# Questioning a Nanobody Against a DUF1697 Domain-Containing Protein

The target is a DUF1697 domain-containing protein from Lactobacillaceae: MDYLLILRGINGGSYHPVKMATLRALLTAAGFVHVTSYANSGNLCFTSNQSQPACEQRIAAVLSNNFAFPINFGVFAKSAFLAELQQAPTWWDGQGNRQHMCLFKLQDYGEHDTWLHDHLAPIDQVAMTPHLIFWTVAATGNFQHSWYGQVWGTAFYRQTSTRSYRTTHKLWQLLQERTT

The starting binder is a nanobody, numbered sequentially along the chain: QVQLVESGGGLVQAGGSLRLSCAVSGRILSDYIIGWFRQAPGKEREFVAGIFWGSGNSYVADSAKGRFTISRDNAKNSVYLQMDSLKPEDTALYYCAAAGVKFTDDPFAVGNMDYWGQGTQVTVSS

A model of the two together, with the target as the first chain:
């Protein structure tokens, strides 16, 4: 079974450095197969015959044993990610002077969905699937008026990891191209 | 093109208060963020509090929540960190930093800051 691994908050310049080559080697040594990565923000693909929760447990151990700082993450079955991205709303299209984001619900994601809907600003458009949140801010340069600008440091925000429209579709393409 | 100068540090007894100031010179746009960070000896630099320049929306790190307040004064091009109920573990070199807003996991991540001040020392005695 193929999986997507998303790490949160790594490689912010010299802060919380994680070399992708090192991480790929650590995951391979932990028994994951065909470990690949894309960019430096913590996007990895791997193959395992274990369940998603079992993969999560093993990855948590790898991260905690090999890095001096906490790293939150999420593990997503290929089939779930591919199907959920197909449910993206038509307004989440990468077009215009709008900002289009995908938030990945991480391994510790709580019950935030109703709370998020209740707190949106008029310029925010949000749609949710079991593992993803599609978020478009209607006007570039008005970030400070968006709910996005108000969620930092909340448990909700720390329990998600943000990728752009372009990166999200690249990950979808890379997962589809895997041969298992 | 943006310069940041911190002031207001010093020695204070536990339970006391200090107010740090960050004077900003150069062009600040409404979509900039300003953050306070600190670095204790032997530790990594960490986020303390941050503010959106345009809206005044702010966030304080969990370790400082309820004790520290961040604010801005547009007329003086300044950002303030009010630190109350200080503890010995608050002892650190405190930095002001600025960047344009980025749509990312941690807009106040150390690596996302484009401009840094030189820091002001805060020492909290027991």

The structures are computed models, and whether each change strengthens, weakens or preserves binding was also judged by computation, not measured; whether any of these designs really binds is unknown.

## Valine 101 to phenylalanine

Valine 101 lies in the binder's CDR3, where it rests against the target's Phe143. The starting nanobody is the parent sequence. In which direction does the mutation of valine 101 to phenylalanine push binding?

Nowhere, by prediction; it stays about level, and the parent sequence is kept. The new ring leans on the target's Tyr148 instead of Phe143, while the backbone hydrogen bond from the binder's Thr104 to Tyr148 disappears. One contact gained for others lost may explain the even result.

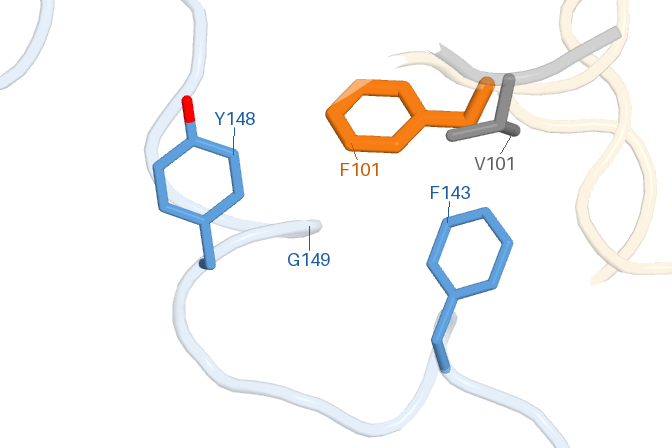
Close-up of valine 101 to phenylalanine, with the old side chain in gray, the new one in orange, and the target's Phe143, Tyr148 and Gly149 in blue. These views use one predicted model apiece and draw its polar contacts as dashes; the discussion ignores those that don't recur across predictions.

## Serine 55 to aspartate, with valine 101 to phenylalanine

Serine 55, in CDR2, packs on the target's Gln144, and valine 101 again starts out against Phe143. What happens to affinity for the target when serine 55 to aspartate and valine 101 to phenylalanine are introduced together?

Affinity is predicted to fall, and the parent sequence stays. Phe101 now reaches both Phe143 and Tyr148, but Asp55 has little more than a glancing contact with Gln144, and Thr104 again loses its bond to Tyr148. Since phenylalanine 101 alone left predicted binding level, the aspartate is the likelier culprit, perhaps because its charge finds no partner here.

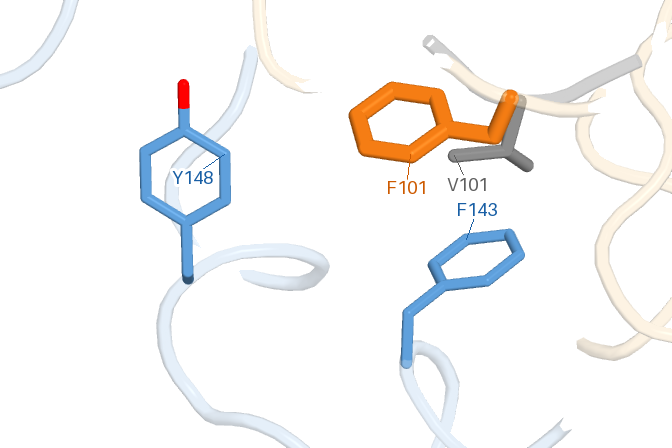
Close-up of valine 101 to phenylalanine in the double mutant, with the target's Phe143 and Tyr148.

## Tyrosine 59 to phenylalanine

Tyrosine 59, also in CDR2, lies against Trp152 and Gly153 of the target. The mutation to phenylalanine removes only its hydroxyl group. Suppose it were introduced into the binder. What would happen to its binding?

Probably little change at all, the model suggests, so the parent sequence carries on. Phe59 stays on Trp152 and adds Gly149 and Gln150, though Gly153 is lost; the binder's Val101 also comes to touch Trp152. The aromatic ring seems to matter more here than the hydroxyl.

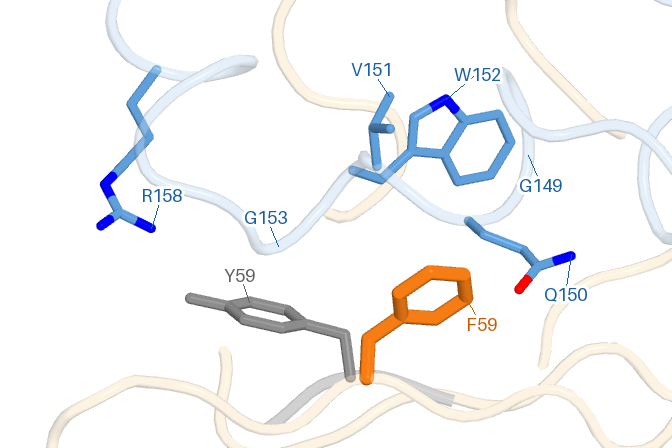
Close-up of tyrosine 59 to phenylalanine, with the target's Gly149, Gln150, Val151, Trp152, Gly153 and Arg158.

## Lysine 102 to isoleucine

Lysine 102 is a CDR3 residue at the margin of the interface, only grazing the target's Tyr148. Hey, lysine 102 to isoleucine: good idea or bad idea for binding?

Bad idea; predicted binding drops, and the parent sequence remains. Ile102 makes no lasting contact with the target. So little was touching before that the contacts alone don't account for the loss.

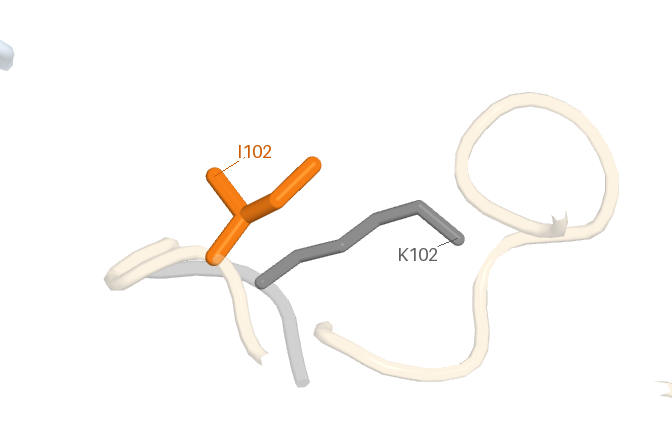
Close-up of lysine 102 to isoleucine, where no target residue is near enough to be drawn.

## Asparagine 57 to phenylalanine, with aspartate 105 to serine

Asparagine 57, in CDR2, brushes Gln144 and Gln150 of the target. Aspartate 105, in CDR3, is far busier. Its side chain forms a salt bridge with Arg163 and hydrogen bonds with Ser161 and with the backbones of Gly9 and Thr162, while its own backbone bonds to Arg8 and Tyr157. In which direction do these two mutations, made together, push binding?

Downward, and by a large margin, according to the prediction. The parent sequence is unchanged. The model offers no trustworthy placement for the mutant, so its new contacts can't be read. Serine has no charge to pair with Arg163, which may be much of the problem, but this double mutant can't separate the two changes.

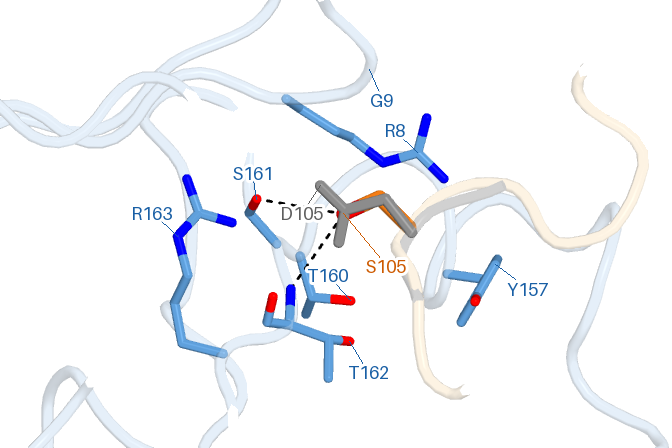
Close-up of aspartate 105 to serine, with the target's Arg8, Gly9, Tyr157, Thr160, Ser161, Thr162 and Arg163.

## Valine 101 to phenylalanine, with aspartate 106 to leucine

Valine 101 still rests on Phe143 in the parent sequence. Its CDR3 neighbor aspartate 106 has no steady contact with the target. What happens to affinity when valine 101 to phenylalanine and aspartate 106 to leucine are introduced together?

Affinity is predicted to rise, and both mutations carry forward into a new parent sequence. Phe101 now spreads over Phe143, Tyr148, Gly149 and Trp152, and Leu106 settles against Gly9 and Tyr15. The binder's Asp31 also picks up Gly141, while Asp105 loses its backbone bond to Arg8. Trading an idle charge for a greasy side chain beside Tyr15 probably helps, but leucine was not tried alone, so the credit belongs to the pair.

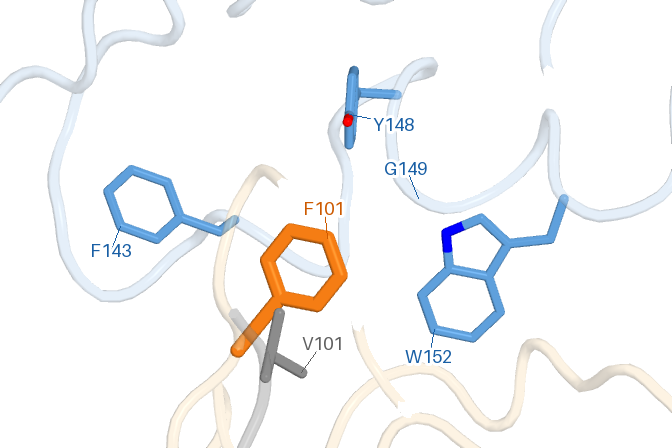
Close-up of valine 101 to phenylalanine in the double mutant, with the target's Phe143, Tyr148, Gly149 and Trp152.

## Valine 110 to proline

Valine 110, near the end of CDR3, just skims the target's Gly12. Suppose it were mutated to proline. What would happen to the binder's binding?

It would likely hold steady, so the parent sequence is retained. Pro110 skims Gly12 just as valine did. With so slight a contact before and after, an even result is unsurprising.

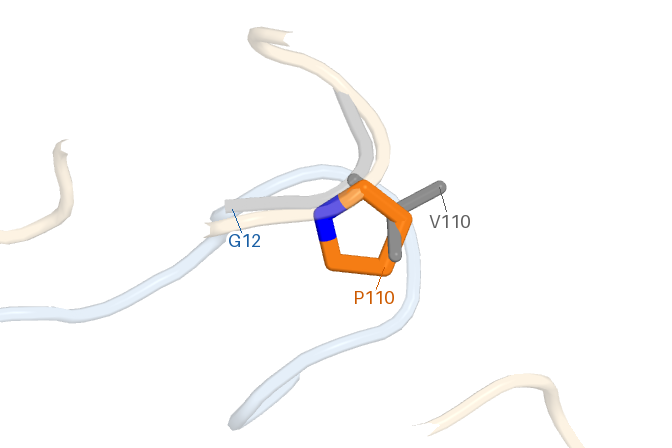
Close-up of valine 110 to proline, with the target's Gly12.

## Phenylalanine 108 to arginine, with glycine 111 to serine

Phenylalanine 108 packs on the target's Trp152, and glycine 111, at the far end of CDR3, lightly touches Gly12 and Gly13. Hey, phenylalanine 108 to arginine plus glycine 111 to serine: good idea or bad idea for binding?

Bad idea; binding is predicted to drop sharply, and the parent sequence stays. Yet Arg108 still covers Trp152, Ser111 packs on Gly12 and Gly13 and its side chain bonds to the backbones of Asn11 and Gly13, and Asp31 forms a salt bridge with Arg166. The whole binder shifts, however, and Phe52 gives up Gln144 and Gly149 for Gln99 and Phe143. The new bonds apparently don't repay that move, and the two mutations can't be told apart.

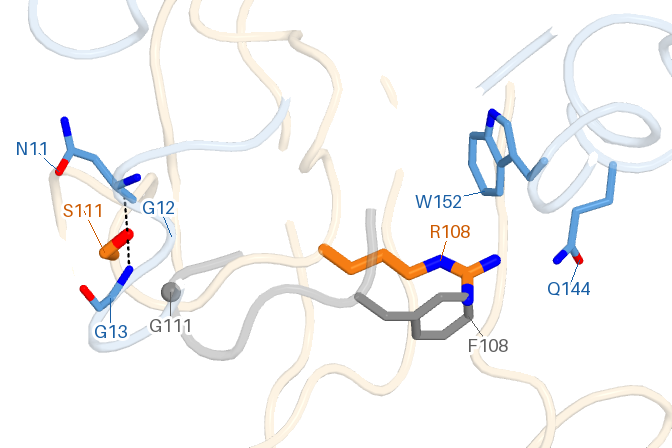
Close-up of glycine 111 to serine and phenylalanine 108 to arginine, with the target's Asn11, Gly12, Gly13, Gln144 and Trp152.

## Aspartate 105 to phenylalanine

In the current parent sequence, aspartate 105 keeps its salt bridge with Arg163, its side-chain bonds to Ser161 and the backbones of Gly9 and Thr162, and its backbone bond to Tyr157. In which direction does aspartate 105 to phenylalanine push binding?

Steeply downward, the prediction says, and the parent sequence holds. Once more the model finds no dependable placement. Phenylalanine can neither carry the negative charge nor form the side-chain hydrogen bonds, which probably explains the loss, and here no second mutation clouds the picture.

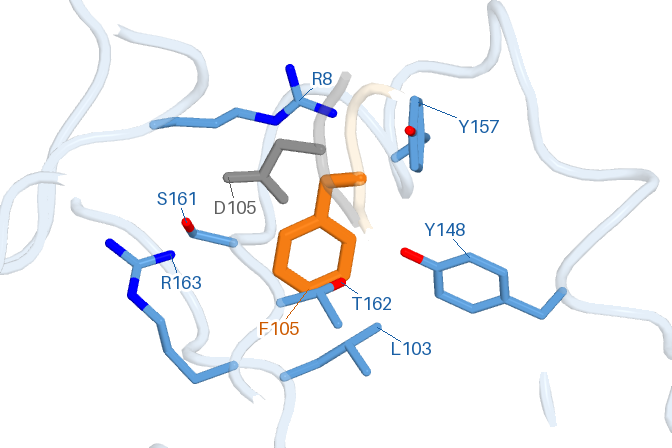
Close-up of aspartate 105 to phenylalanine, the mutant laid onto the earlier design's pose, with the target's Arg8, Leu103, Tyr148, Tyr157, Ser161, Thr162 and Arg163.

## Leucine 106 to serine

Leucine 106, now part of the parent sequence, packs on the target's Gly9 and Tyr15. What happens to affinity when it is mutated to serine?

Affinity is predicted to fall a long way, so leucine is kept. Ser106 has only faint contact with Gly9, Ile10, Tyr15 and Tyr157, and Asp31 drops away from Gly141. A small polar side chain likely gives up the greasy contact that leucine supplies.

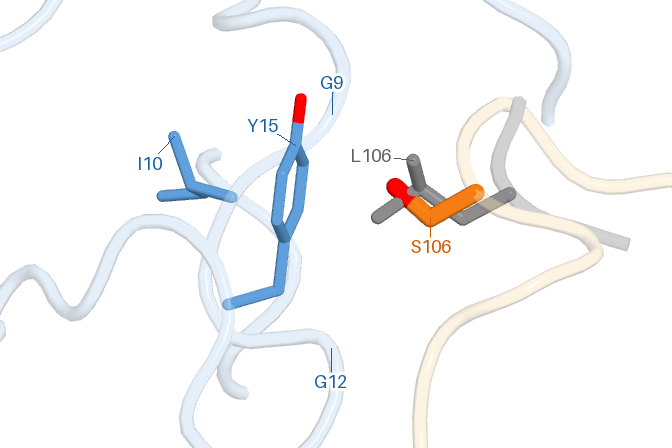
Close-up of leucine 106 to serine, with the target's Gly9, Ile10, Gly12 and Tyr15.

## Aspartate 31 to serine

Aspartate 31, in CDR1, lies against Gly141 and Phe143 of the target. Suppose it were mutated to serine. What would happen to binding?

It would probably weaken, and the parent sequence stands. Ser31 turns to Gln144, while Phe52 loses that same residue and Asp105 loses its side-chain bond to the backbone of Gly9. The smaller, uncharged serine seems a poorer fit, though the reason isn't certain.

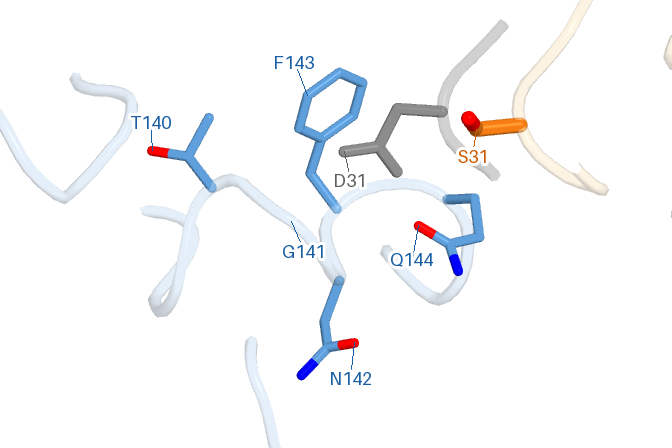
Close-up of aspartate 31 to serine, with the target's Thr140, Gly141, Asn142, Phe143 and Gln144.

## Asparagine 57 to aspartate, with phenylalanine 101 to leucine

Asparagine 57 grazes Gln150, while phenylalanine 101 covers Phe143, Tyr148, Gly149 and Trp152. Hey, asparagine 57 to aspartate plus phenylalanine 101 to leucine: good idea or bad idea for binding?

Bad idea; predicted binding drops, and neither mutation is adopted. Leu101 keeps only Gly149, and Asp57 just grazes Trp152. Asp31 also loses Gly141, and Phe52 loses Gln144 and Gly149. Losing the aromatic ring among aromatic neighbors is a plausible cause, but the aspartate may contribute too.

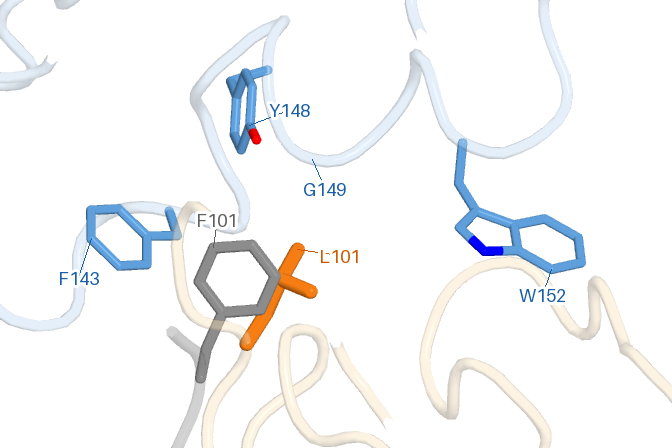
Close-up of phenylalanine 101 to leucine in the double mutant, with the target's Phe143, Tyr148, Gly149 and Trp152.

## Aspartate 31 to histidine

Aspartate 31 is still in place against Gly141 and Phe143. In which direction does its mutation to histidine push binding?

Downward, by prediction, so aspartate remains in the parent sequence. His31 holds on to Phe143 and adds Gln144, but leaves Gly141, and Phe52 again loses Gln144. Like serine, histidine lacks aspartate's negative charge, which may matter, although the model shows no charged partner for it here.

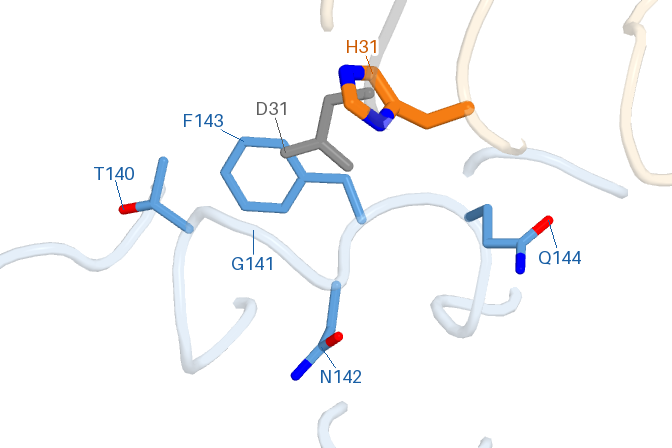
Close-up of aspartate 31 to histidine, with the target's Thr140, Gly141, Asn142, Phe143 and Gln144.

## Phenylalanine 52 to leucine

Phenylalanine 52, in CDR2, packs on Gln144, Gly149 and Trp152 of the target. What happens to affinity when it is mutated to leucine?

Affinity is predicted to rise, and leucine 52 joins the parent sequence. Leu52 keeps Gln144 and Trp152 but gives up Gly149, and Asp31 lets go of Gly141. Contacts are lost, not gained, so they don't explain the improvement; perhaps a smaller greasy side chain simply fits better.

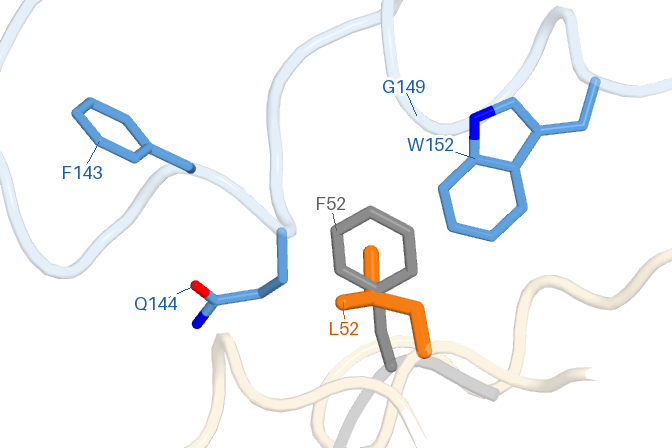
Close-up of phenylalanine 52 to leucine, with the target's Phe143, Gln144, Gly149 and Trp152.

## Phenylalanine 103 to asparagine

Phenylalanine 103, in the middle of CDR3, is surrounded by the target's Gln99, Met101, Val137, Phe143 and Tyr148. Suppose it were mutated to asparagine. What would happen to binding?

It would likely weaken severely, and the parent sequence keeps its phenylalanine. Asn103 retains only Met101. Ser30 gains Gln144, but Leu52 loses it, Phe101 loses Gly149, and Thr104 loses its backbone bond to Tyr148. A polar side chain is probably a poor substitute for a large aromatic one in this mostly greasy setting.

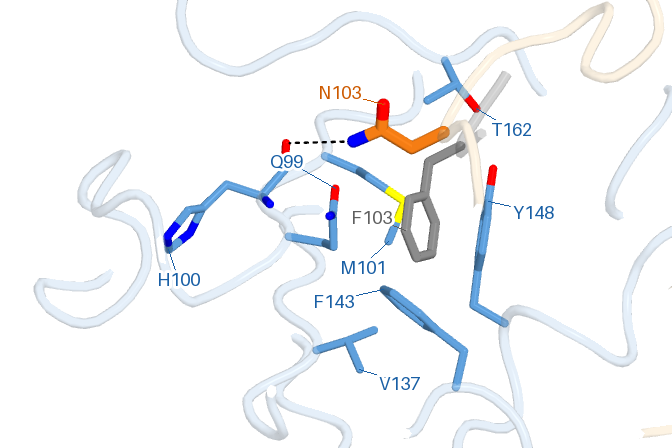
Close-up of phenylalanine 103 to asparagine, with the target's Gln99, His100, Met101, Val137, Phe143, Tyr148 and Thr162.

## The final sequence

Which design comes out best? It is the starting nanobody with phenylalanine 101, leucine 106 and leucine 52, predicted to bind far better than the start, with moderate confidence in its modelled interface: QVQLVESGGGLVQAGGSLRLSCAVSGRILSDYIIGWFRQAPGKEREFVAGILWGSGNSYVADSAKGRFTISRDNAKNSVYLQMDSLKPEDTALYYCAAAGFKFTDLPFAVGNMDYWGQGTQVTVSS

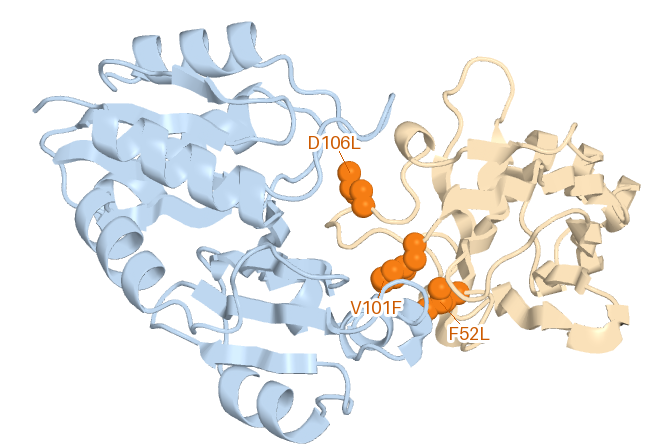
The whole final complex, with the target in pale blue, the binder in pale orange, and the side chains that differ from the start as orange spheres.

## What does this target want from a binder?

Above all, the predictions favor a CDR3 that combines one well-placed negative charge with greasy neighbors. Position 105 wants aspartate, which pairs with the target's Arg163 and bonds to the strand around Ser161 and Thr162; phenylalanine fails there alone, and serine fails alongside another change. Position 103 wants a large aromatic side chain for the pocket around Met101, Phe143 and Tyr148. Position 106 favors leucine against Gly9 and Tyr15, with serine much worse.

Phenylalanine suits position 101, though its benefit appeared only together with leucine 106. In CDR2, leucine is preferred to phenylalanine at 52, and position 59 accepts either tyrosine or phenylalanine against Trp152. In CDR1, aspartate 31 outperforms serine and histidine, for reasons the contacts leave open.

What should be avoided? Polar replacements at 103 and 106, loss of the charge at 105, and probably an added negative charge at 55. Lysine 102 is better left alone, despite its slight contact, while position 110 tolerates proline. Changing 108 and 111 together is costly, but which of the two is to blame remains unknown.